Nanobody variants against the RGS domain of rat RGS9

A phenylalanine in a loop between helices marked the modelled binding site on the RGS domain of rat regulator of G-protein signaling 9 (RGS9). Every structure here was predicted, and every binding outcome was computed rather than measured.

Target sequence: RWAFNFSELIRDPKGRQSFQYFLKKEFSGENLGFWEACEDLKYGDQSKVKEKAEEIYKLFLAPGARRWINIDGKTMDITVKGLRHPHRYVLDAAQTHIYMLMKKDSYARYLKSPIYKEMLAK

Starting nanobody: QLQLQESGPGLVKPSETLSLTCTVSGGSSSGGYISEGWIRQPPGKGLEWIGHIYNGETTIYNPSLENRVTISVDTSKNQFSLKLSSVTAADTAVYYCARKESYYDSYRSILVRGQGTLVTVSS

The two are predicted to dock like this:
């Protein structure tokens, strides 16, 4: 059940969709988008790791990125240095920060939201 | 204390541009980031995200509206604005401005929404 574990919510395709709808209402939809992209980098086609890492950087991390995510300066520095030689786990520190941000802030509000309550009524 | 107030015309003619302003009073600086933006609720429907602007610089728009929408900031007046061009009756809704202040250290944020303003597109 999604109320017990944030990981259970975002592992379920319907749960992710519902949570993404909620996050957009809080101007935070890029957080889940980034988290999903990092999952694809880690568990997707390894031959495309460099290409995917560069696309994730341009979309979420670069100055002026269209879906810029908010991470601390130390985490950004680690990430930028790692992207000089990309590997499938290069974004782990940033992904962990965003996961914790969603878990500790957005998740509690989502569980109290009409969006979640309507899901339960089904 | 952080407060937001929408202002602008309540009636807009079809094909014209809907223009709203949100005035921000109170609030804090801080070691985080600020997202400001607009949501609307058409009569009898759910809330629809229009878009937001990060730190007055980077905009993200709802793809269904991006061809017609502009969000901008006037820091000298503590205001941010919405312009929605070429309106039709489908754009009749209650429009809300909102601001999210996020903080790196605490994984906490403050989200404040205005009371909303009805904009009617008369056809």
């Amino acid at each position: 059940r999604w109320a017990f574990n944030f990981s259970e919510l975002i592992r379920d395709p319907k749960g992710r969709q519902s949570f993404q709808y909620f996050l957009k209402k809080e101007f935070s939809g890029e957080n889940l988008g980034f988290w999903e992209a990092c999952e694809d980098l880690k568990y997707g086609d390894q031959s495309k790791v460099k290409e995917k890492a560069e696309e994730i950087y341009k979309l979420f991390l670069a100055p002026g990125a269209r879906r810029w995510i908010n991470i601390d300066g130390k985490t950004m520095d680690i990430t930028v240095k790692g992207l000089r030689h990309p590997h499938r786990y290069v974004l782990d520190a940033a992904q962990t920060h965003i996961y914790m941000l969603m878990k500790k802030d957005s998740y509690a509000r989502y569980l109290k939201s009409p969006i979640y309550k309507e899901m339960l009524a089904k | 204390q952080l407060q937001l107030q929408e202002s602008g015309p309540g009636l807009v003619k079809p094909s014209e541009t809907l223009s709203l302003t949100c005035t921000v009073s109170g609030g804090s600086s801080s070691g985080g980031y600020i997202s400001e933006g607009w949501i609307r609720q058409p009569p009898g429907k759910g809330l629809e995200w229009i878009g937001h602007i990060y730190n007055g610089e980077t905009t993200i728009y709802n793809p269904s509206l991006e061809n017609r929408v502009t969000i901008s900031v006037d820091t000298s007046k503590n205001q941010f604005s919405l312009k929605l061009s070429s309106v039709t009756a489908a754009d009749t809704a209650v429009y809300y401005c909102a601001r999210k202040e996020s903080y790196y250290d605490s994984y906490r944020s403050i989200l404040v929404r205005g009371q909303g303003t009805l904009v009617t597109v008369s056809s």

Numbering runs sequentially along each chain, without an antibody scheme. The phenylalanine, target F27, lay against the binder's framework and all three CDR loops. Each variant was compared with the reference, the best design up to that point.

Variant 1. The substitution was S to K at position 35 in CDR1, where serine lay against target F27. Predicted binding was much stronger, and the variant became the reference. Lysine still touched F27, hydrogen-bonded to its backbone and formed a salt bridge with target E30. Its length probably let it cover the ring while bringing a positive charge to the acid.

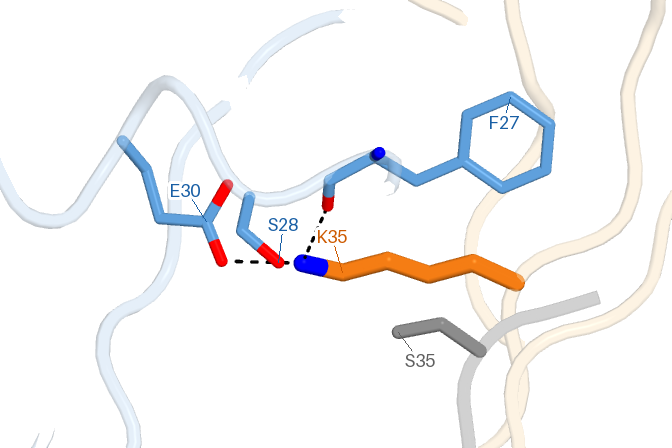
S to K at position 35, with the old side chain gray, the new one orange and target F27, S28 and E30 blue. Each close-up shows one of several predicted models, with close polar atoms joined by dashes; only those that persist from model to model count as bonds in the text.

Variant 2. This combined Y to R at position 33 (CDR1), I to D at position 60 (CDR2) and S to V at position 102 (CDR3). Tyrosine had touched target W68 and N70, isoleucine target R67, and serine nothing consistently. The variant ranked slightly higher and was carried forward. Arginine stayed against W68, valine reached N70, and aspartate formed salt bridges with target R66 and R67. Charge pairing may have helped, although no substitution was isolated.

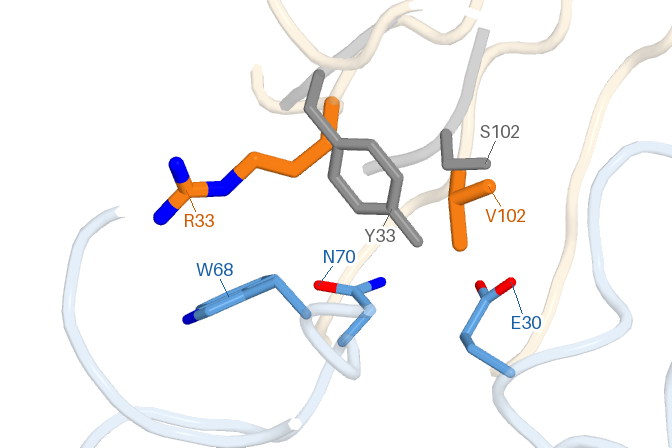
Y to R at position 33 and S to V at position 102, with target E30, W68 and N70.

Variant 3. T to R at position 58 replaced a CDR2 threonine resting on target R66. Computed binding went down, so threonine stayed. Arginine contacted target G64 and hydrogen-bonded to the backbone of A65, but its charge possibly suited this arginine-bearing target loop poorly.

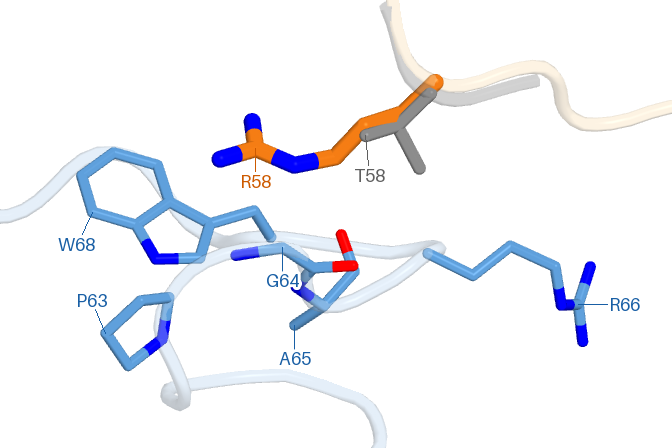
T to R at position 58, with target G64, A65 and R66.

Variant 4. T to Q at position 58 altered the same contact with target R66. Predicted binding was essentially unchanged, and the reference stood. Glutamine touched target G64, while binder D60 lost its salt bridge to R66. A neutral replacement seemed better tolerated here than a positive one.

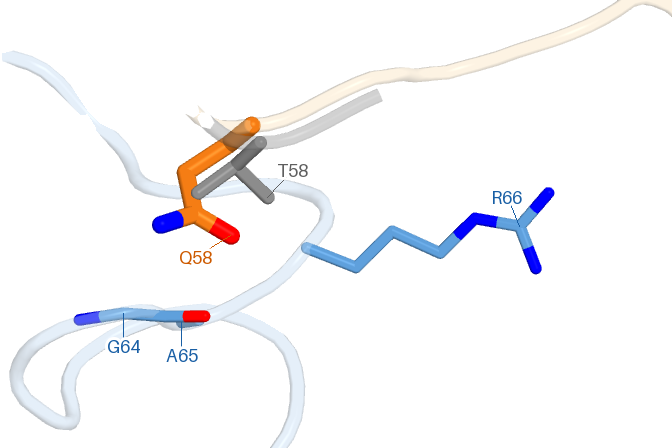
T to Q at position 58, beside target G64, A65 and R66.

Variant 5. Y to S at position 104 removed a CDR3 ring lying against target N70. The variant ranked about level and was not kept. Serine only grazed the target, suggesting that the ring had contributed little, or that new hydrogen bonds from binder R33 and Y103 to N70 compensated.

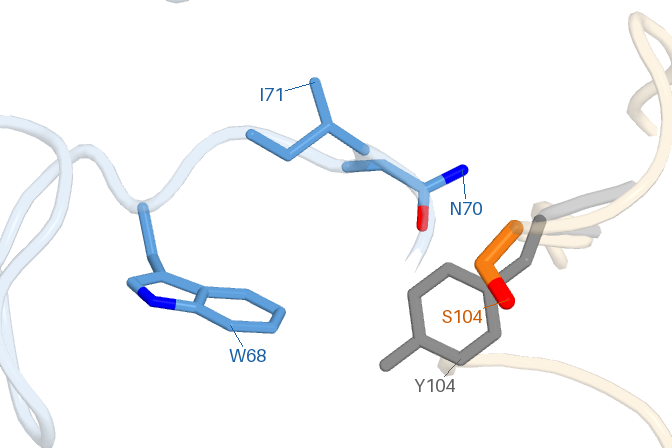
Y to S at position 104, with target W68, N70 and I71.

Variant 6. In CDR3, Y to P at position 104 accompanied L to Y at position 111; the old residues touched target N70 and E26, respectively. The pair was predicted to improve binding and entered the reference. Proline lay against target N70 and I71, with a backbone hydrogen bond to target H97. The new tyrosine contacted target E26 and F27 and hydrogen-bonded to the K25 backbone. A closer fit at either position could explain the gain.

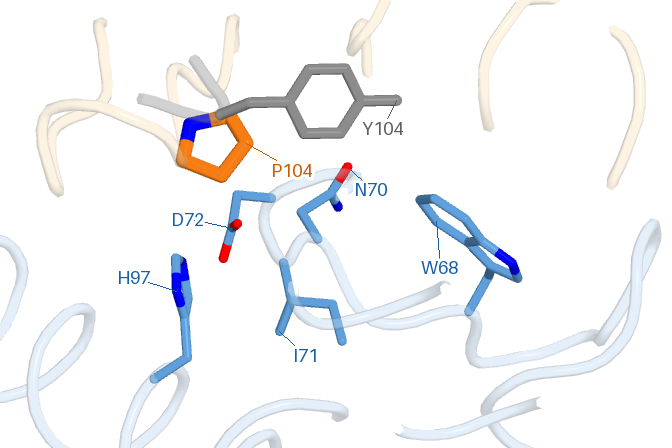
Y to P at position 104, with target N70, I71 and H97.

Variant 7. R to E at position 33 came with S to W at position 109 in CDR3. Arginine had touched target W68 and hydrogen-bonded to N70 and the I71 backbone; serine had hydrogen-bonded to target D105 and R109. Computed binding went down sharply, and neither was retained. Glutamate rested on W68 and N70, and tryptophan on target S28, N31, L101 and D105. Both positions lost their hydrogen bonds, so either could have been responsible.

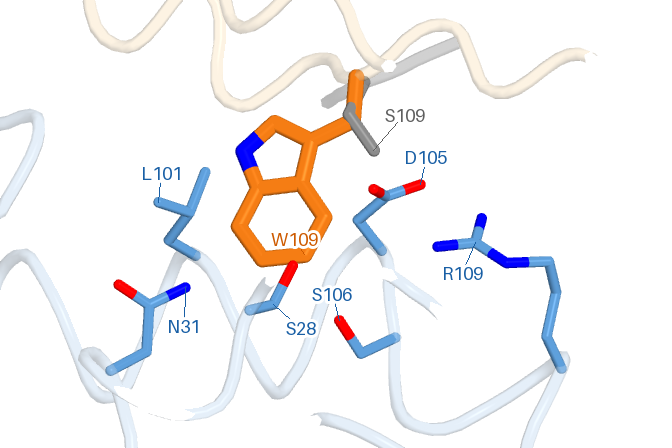
S to W at position 109, with target S28, N31, L101 and D105.

Variant 8. The substitutions were A to M at position 98, V to S at position 102 and S to Q at position 109. Alanine had contacted target F27, valine target N70, and serine target D105 and R109. The ranking hardly moved, leaving the reference in place. Methionine added contact with target E26, serine stayed on N70, and glutamine touched target L101 and D105 without the former hydrogen bonds. Gains and losses may have cancelled.

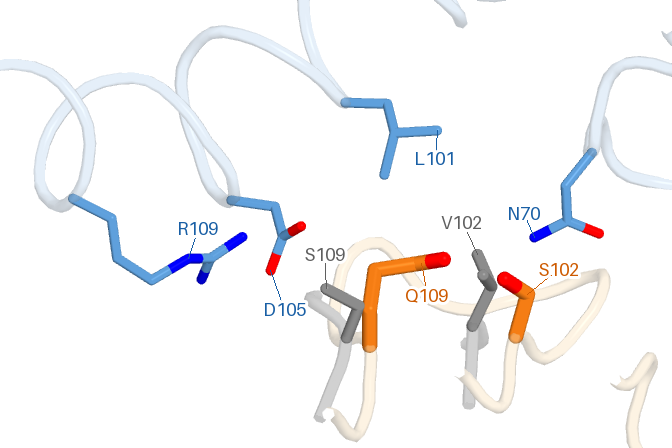
S to Q at position 109 and V to S at position 102, with target N70, L101 and D105.

Variant 9. K to L at position 100 replaced a CDR3 lysine that formed a salt bridge with target E26, hydrogen-bonded to target S28 and lay near target R109. Predicted binding was stronger, making this the reference. Leucine scarcely reached the target, so the benefit probably came from removing a positive charge beside R109.

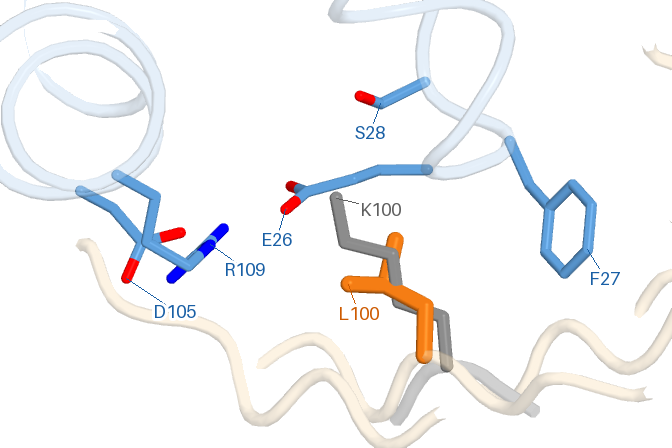
K to L at position 100, with target E26, S28 and R109.

Variant 10. D to W at position 60 was paired with S to Y at position 109. Aspartate had formed a salt bridge with target R66, and serine hydrogen bonds with target D105. The variant ranked far lower and was dropped. Tryptophan lay along target R66 and R67 and bonded to the R66 backbone, while tyrosine reached target S28, N31 and L101. These contacts apparently could not replace the salt bridge and serine's side-chain bond.

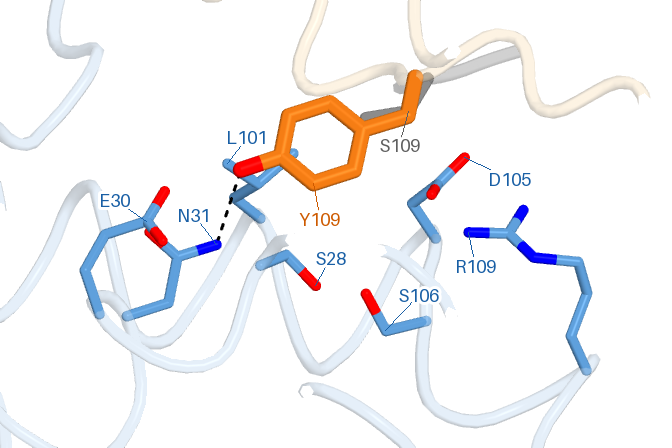
S to Y at position 109, with target S28, N31, L101 and D105.

Variant 11. S to W at position 109, this time alone, replaced the serine bonded to target D105. Predicted binding was much weaker, and serine was retained. Tryptophan pressed against target S28, N31 and L101 but kept only the backbone bond to D105. Excess bulk, together with the lost hydroxyl, was the likely cause.

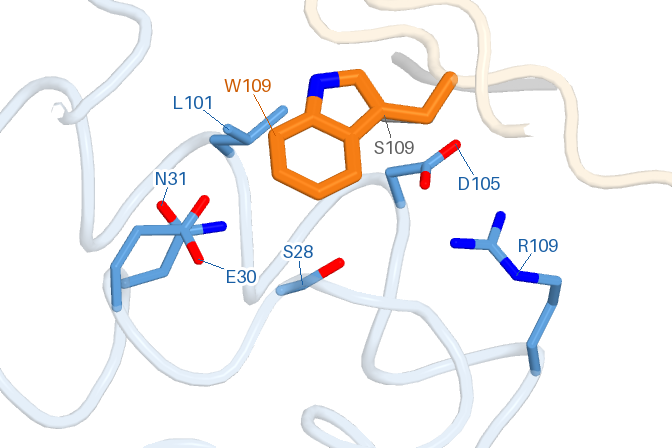
S to W at position 109, among target S28, N31, L101 and D105.

Variant 12. This combined Y to S at position 54 in CDR2 with P to Y at position 104. The old tyrosine had touched target W68 and hydrogen-bonded to N70; proline had contacted target N70, I71 and H97. Computed binding went down steeply, and the reference stood. Serine made no lasting contact, the new tyrosine touched only N70, and binder R33 lost its hydrogen bonds. The whole patch seemed to loosen, though the two effects could not be separated.

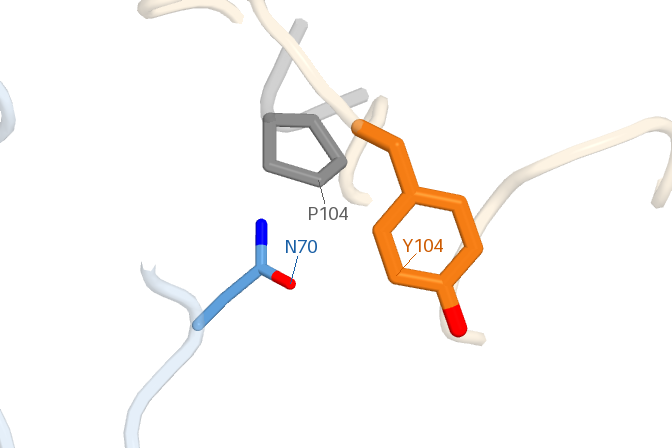
P to Y at position 104 near target N70, with the old binder overlaid on the new pose.

Variant 13. S to R at position 109 again replaced the hydrogen-bonding partner of target D105. It was predicted to impair binding greatly and was not kept. Arginine formed salt bridges with target E26 and D105 but lay against the target's own R109. Repulsion and crowding plausibly outweighed the new pairings.

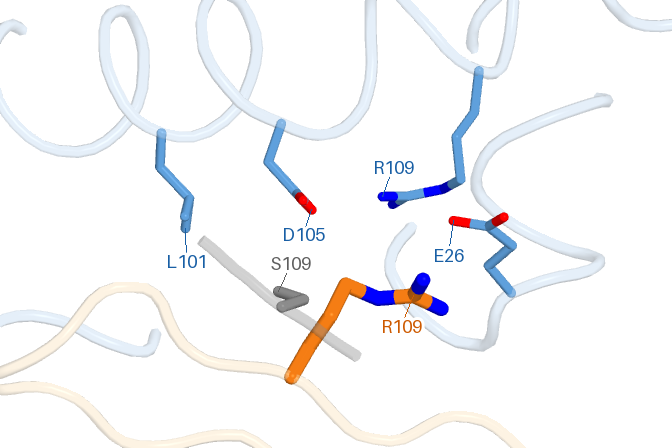
S to R at position 109, with target E26, D105 and R109.

Variant 14. R to Y at position 33 restored the starting residue where arginine hydrogen-bonded to target N70 and the I71 backbone. Computed binding stayed about the same, and arginine remained. Tyrosine rested on target W68 and N70, suggesting that aromatic packing could stand in for those bonds.

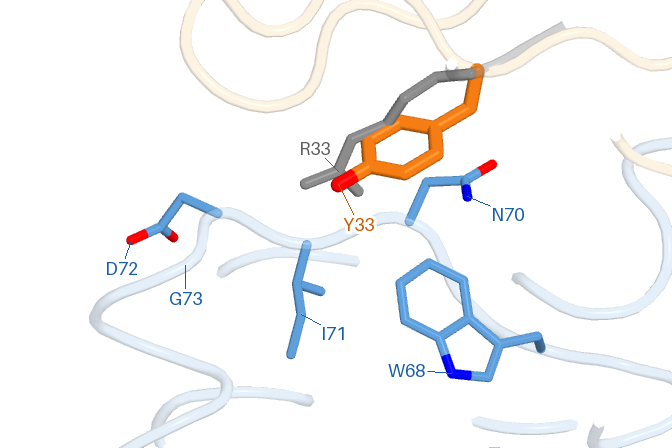
R to Y at position 33, with target W68, N70 and I71.

Variant 15. D to F at position 60 replaced the aspartate paired with target R66. The variant ranked lower and was set aside. Phenylalanine still touched R66 but could not form the salt bridge, suggesting that charge mattered more than contact alone.

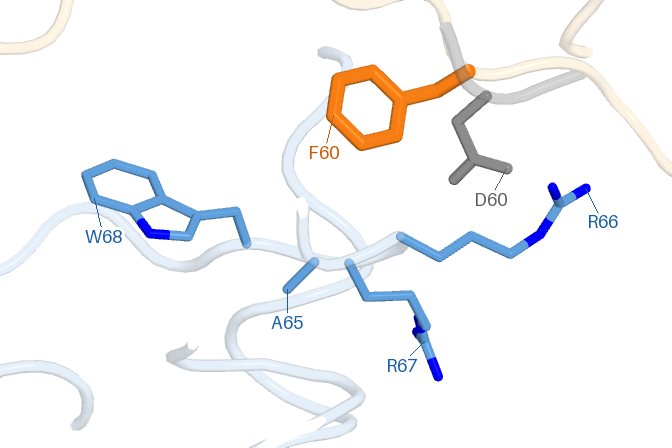
D to F at position 60, with target R66 and R67.

Variant 16. L to Q at position 100 changed a leucine that only brushed target E26, F27 and S28. Predicted binding was similar, so leucine stayed. Glutamine hydrogen-bonded to S28 and the E26 backbone without evident benefit, consistent with the absence of positive charge being what counted.

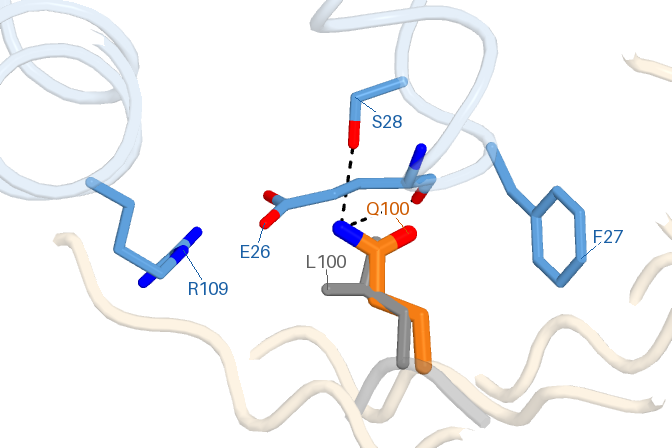
L to Q at position 100, with target E26, S28 and R109.

Variant 9 was the best overall, with much stronger predicted binding than the start and a confidently modelled interface.

Final sequence: QLQLQESGPGLVKPSETLSLTCTVSGGSSSGGRIKEGWIRQPPGKGLEWIGHIYNGETTDYNPSLENRVTISVDTSKNQFSLKLSSVTAADTAVYYCARLEVYPDSYRSIYVRGQGTLVTVSS

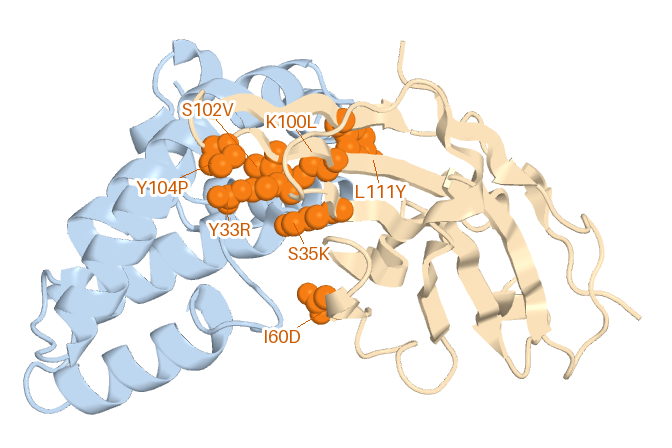
The final complex, with the target pale blue, the binder pale orange and side chains differing from the start as orange spheres.

The predictions favored a binder that surrounded target F27 with K35, W49, H52 and A98 and matched the site's charges: lysine at position 35 for target E30, and aspartate at position 60 for target R66. Binder Y54 and P104 covered the target loop around N70, and binder Y111 lay on target E26, although these residues were gained or lost only in combinations. Binder Y107 lay along the target helix from H97 to K104 and was never varied. Position 109 was best served by a small hydrogen-bonding serine facing target D105, and position 100 by a neutral leucine or glutamine, while position 33 accepted arginine or tyrosine. The predictions disfavored aromatic residues or arginine at position 109, an aromatic ring in place of the acid at position 60, and positive charge at positions 58 and 100, both near target arginines.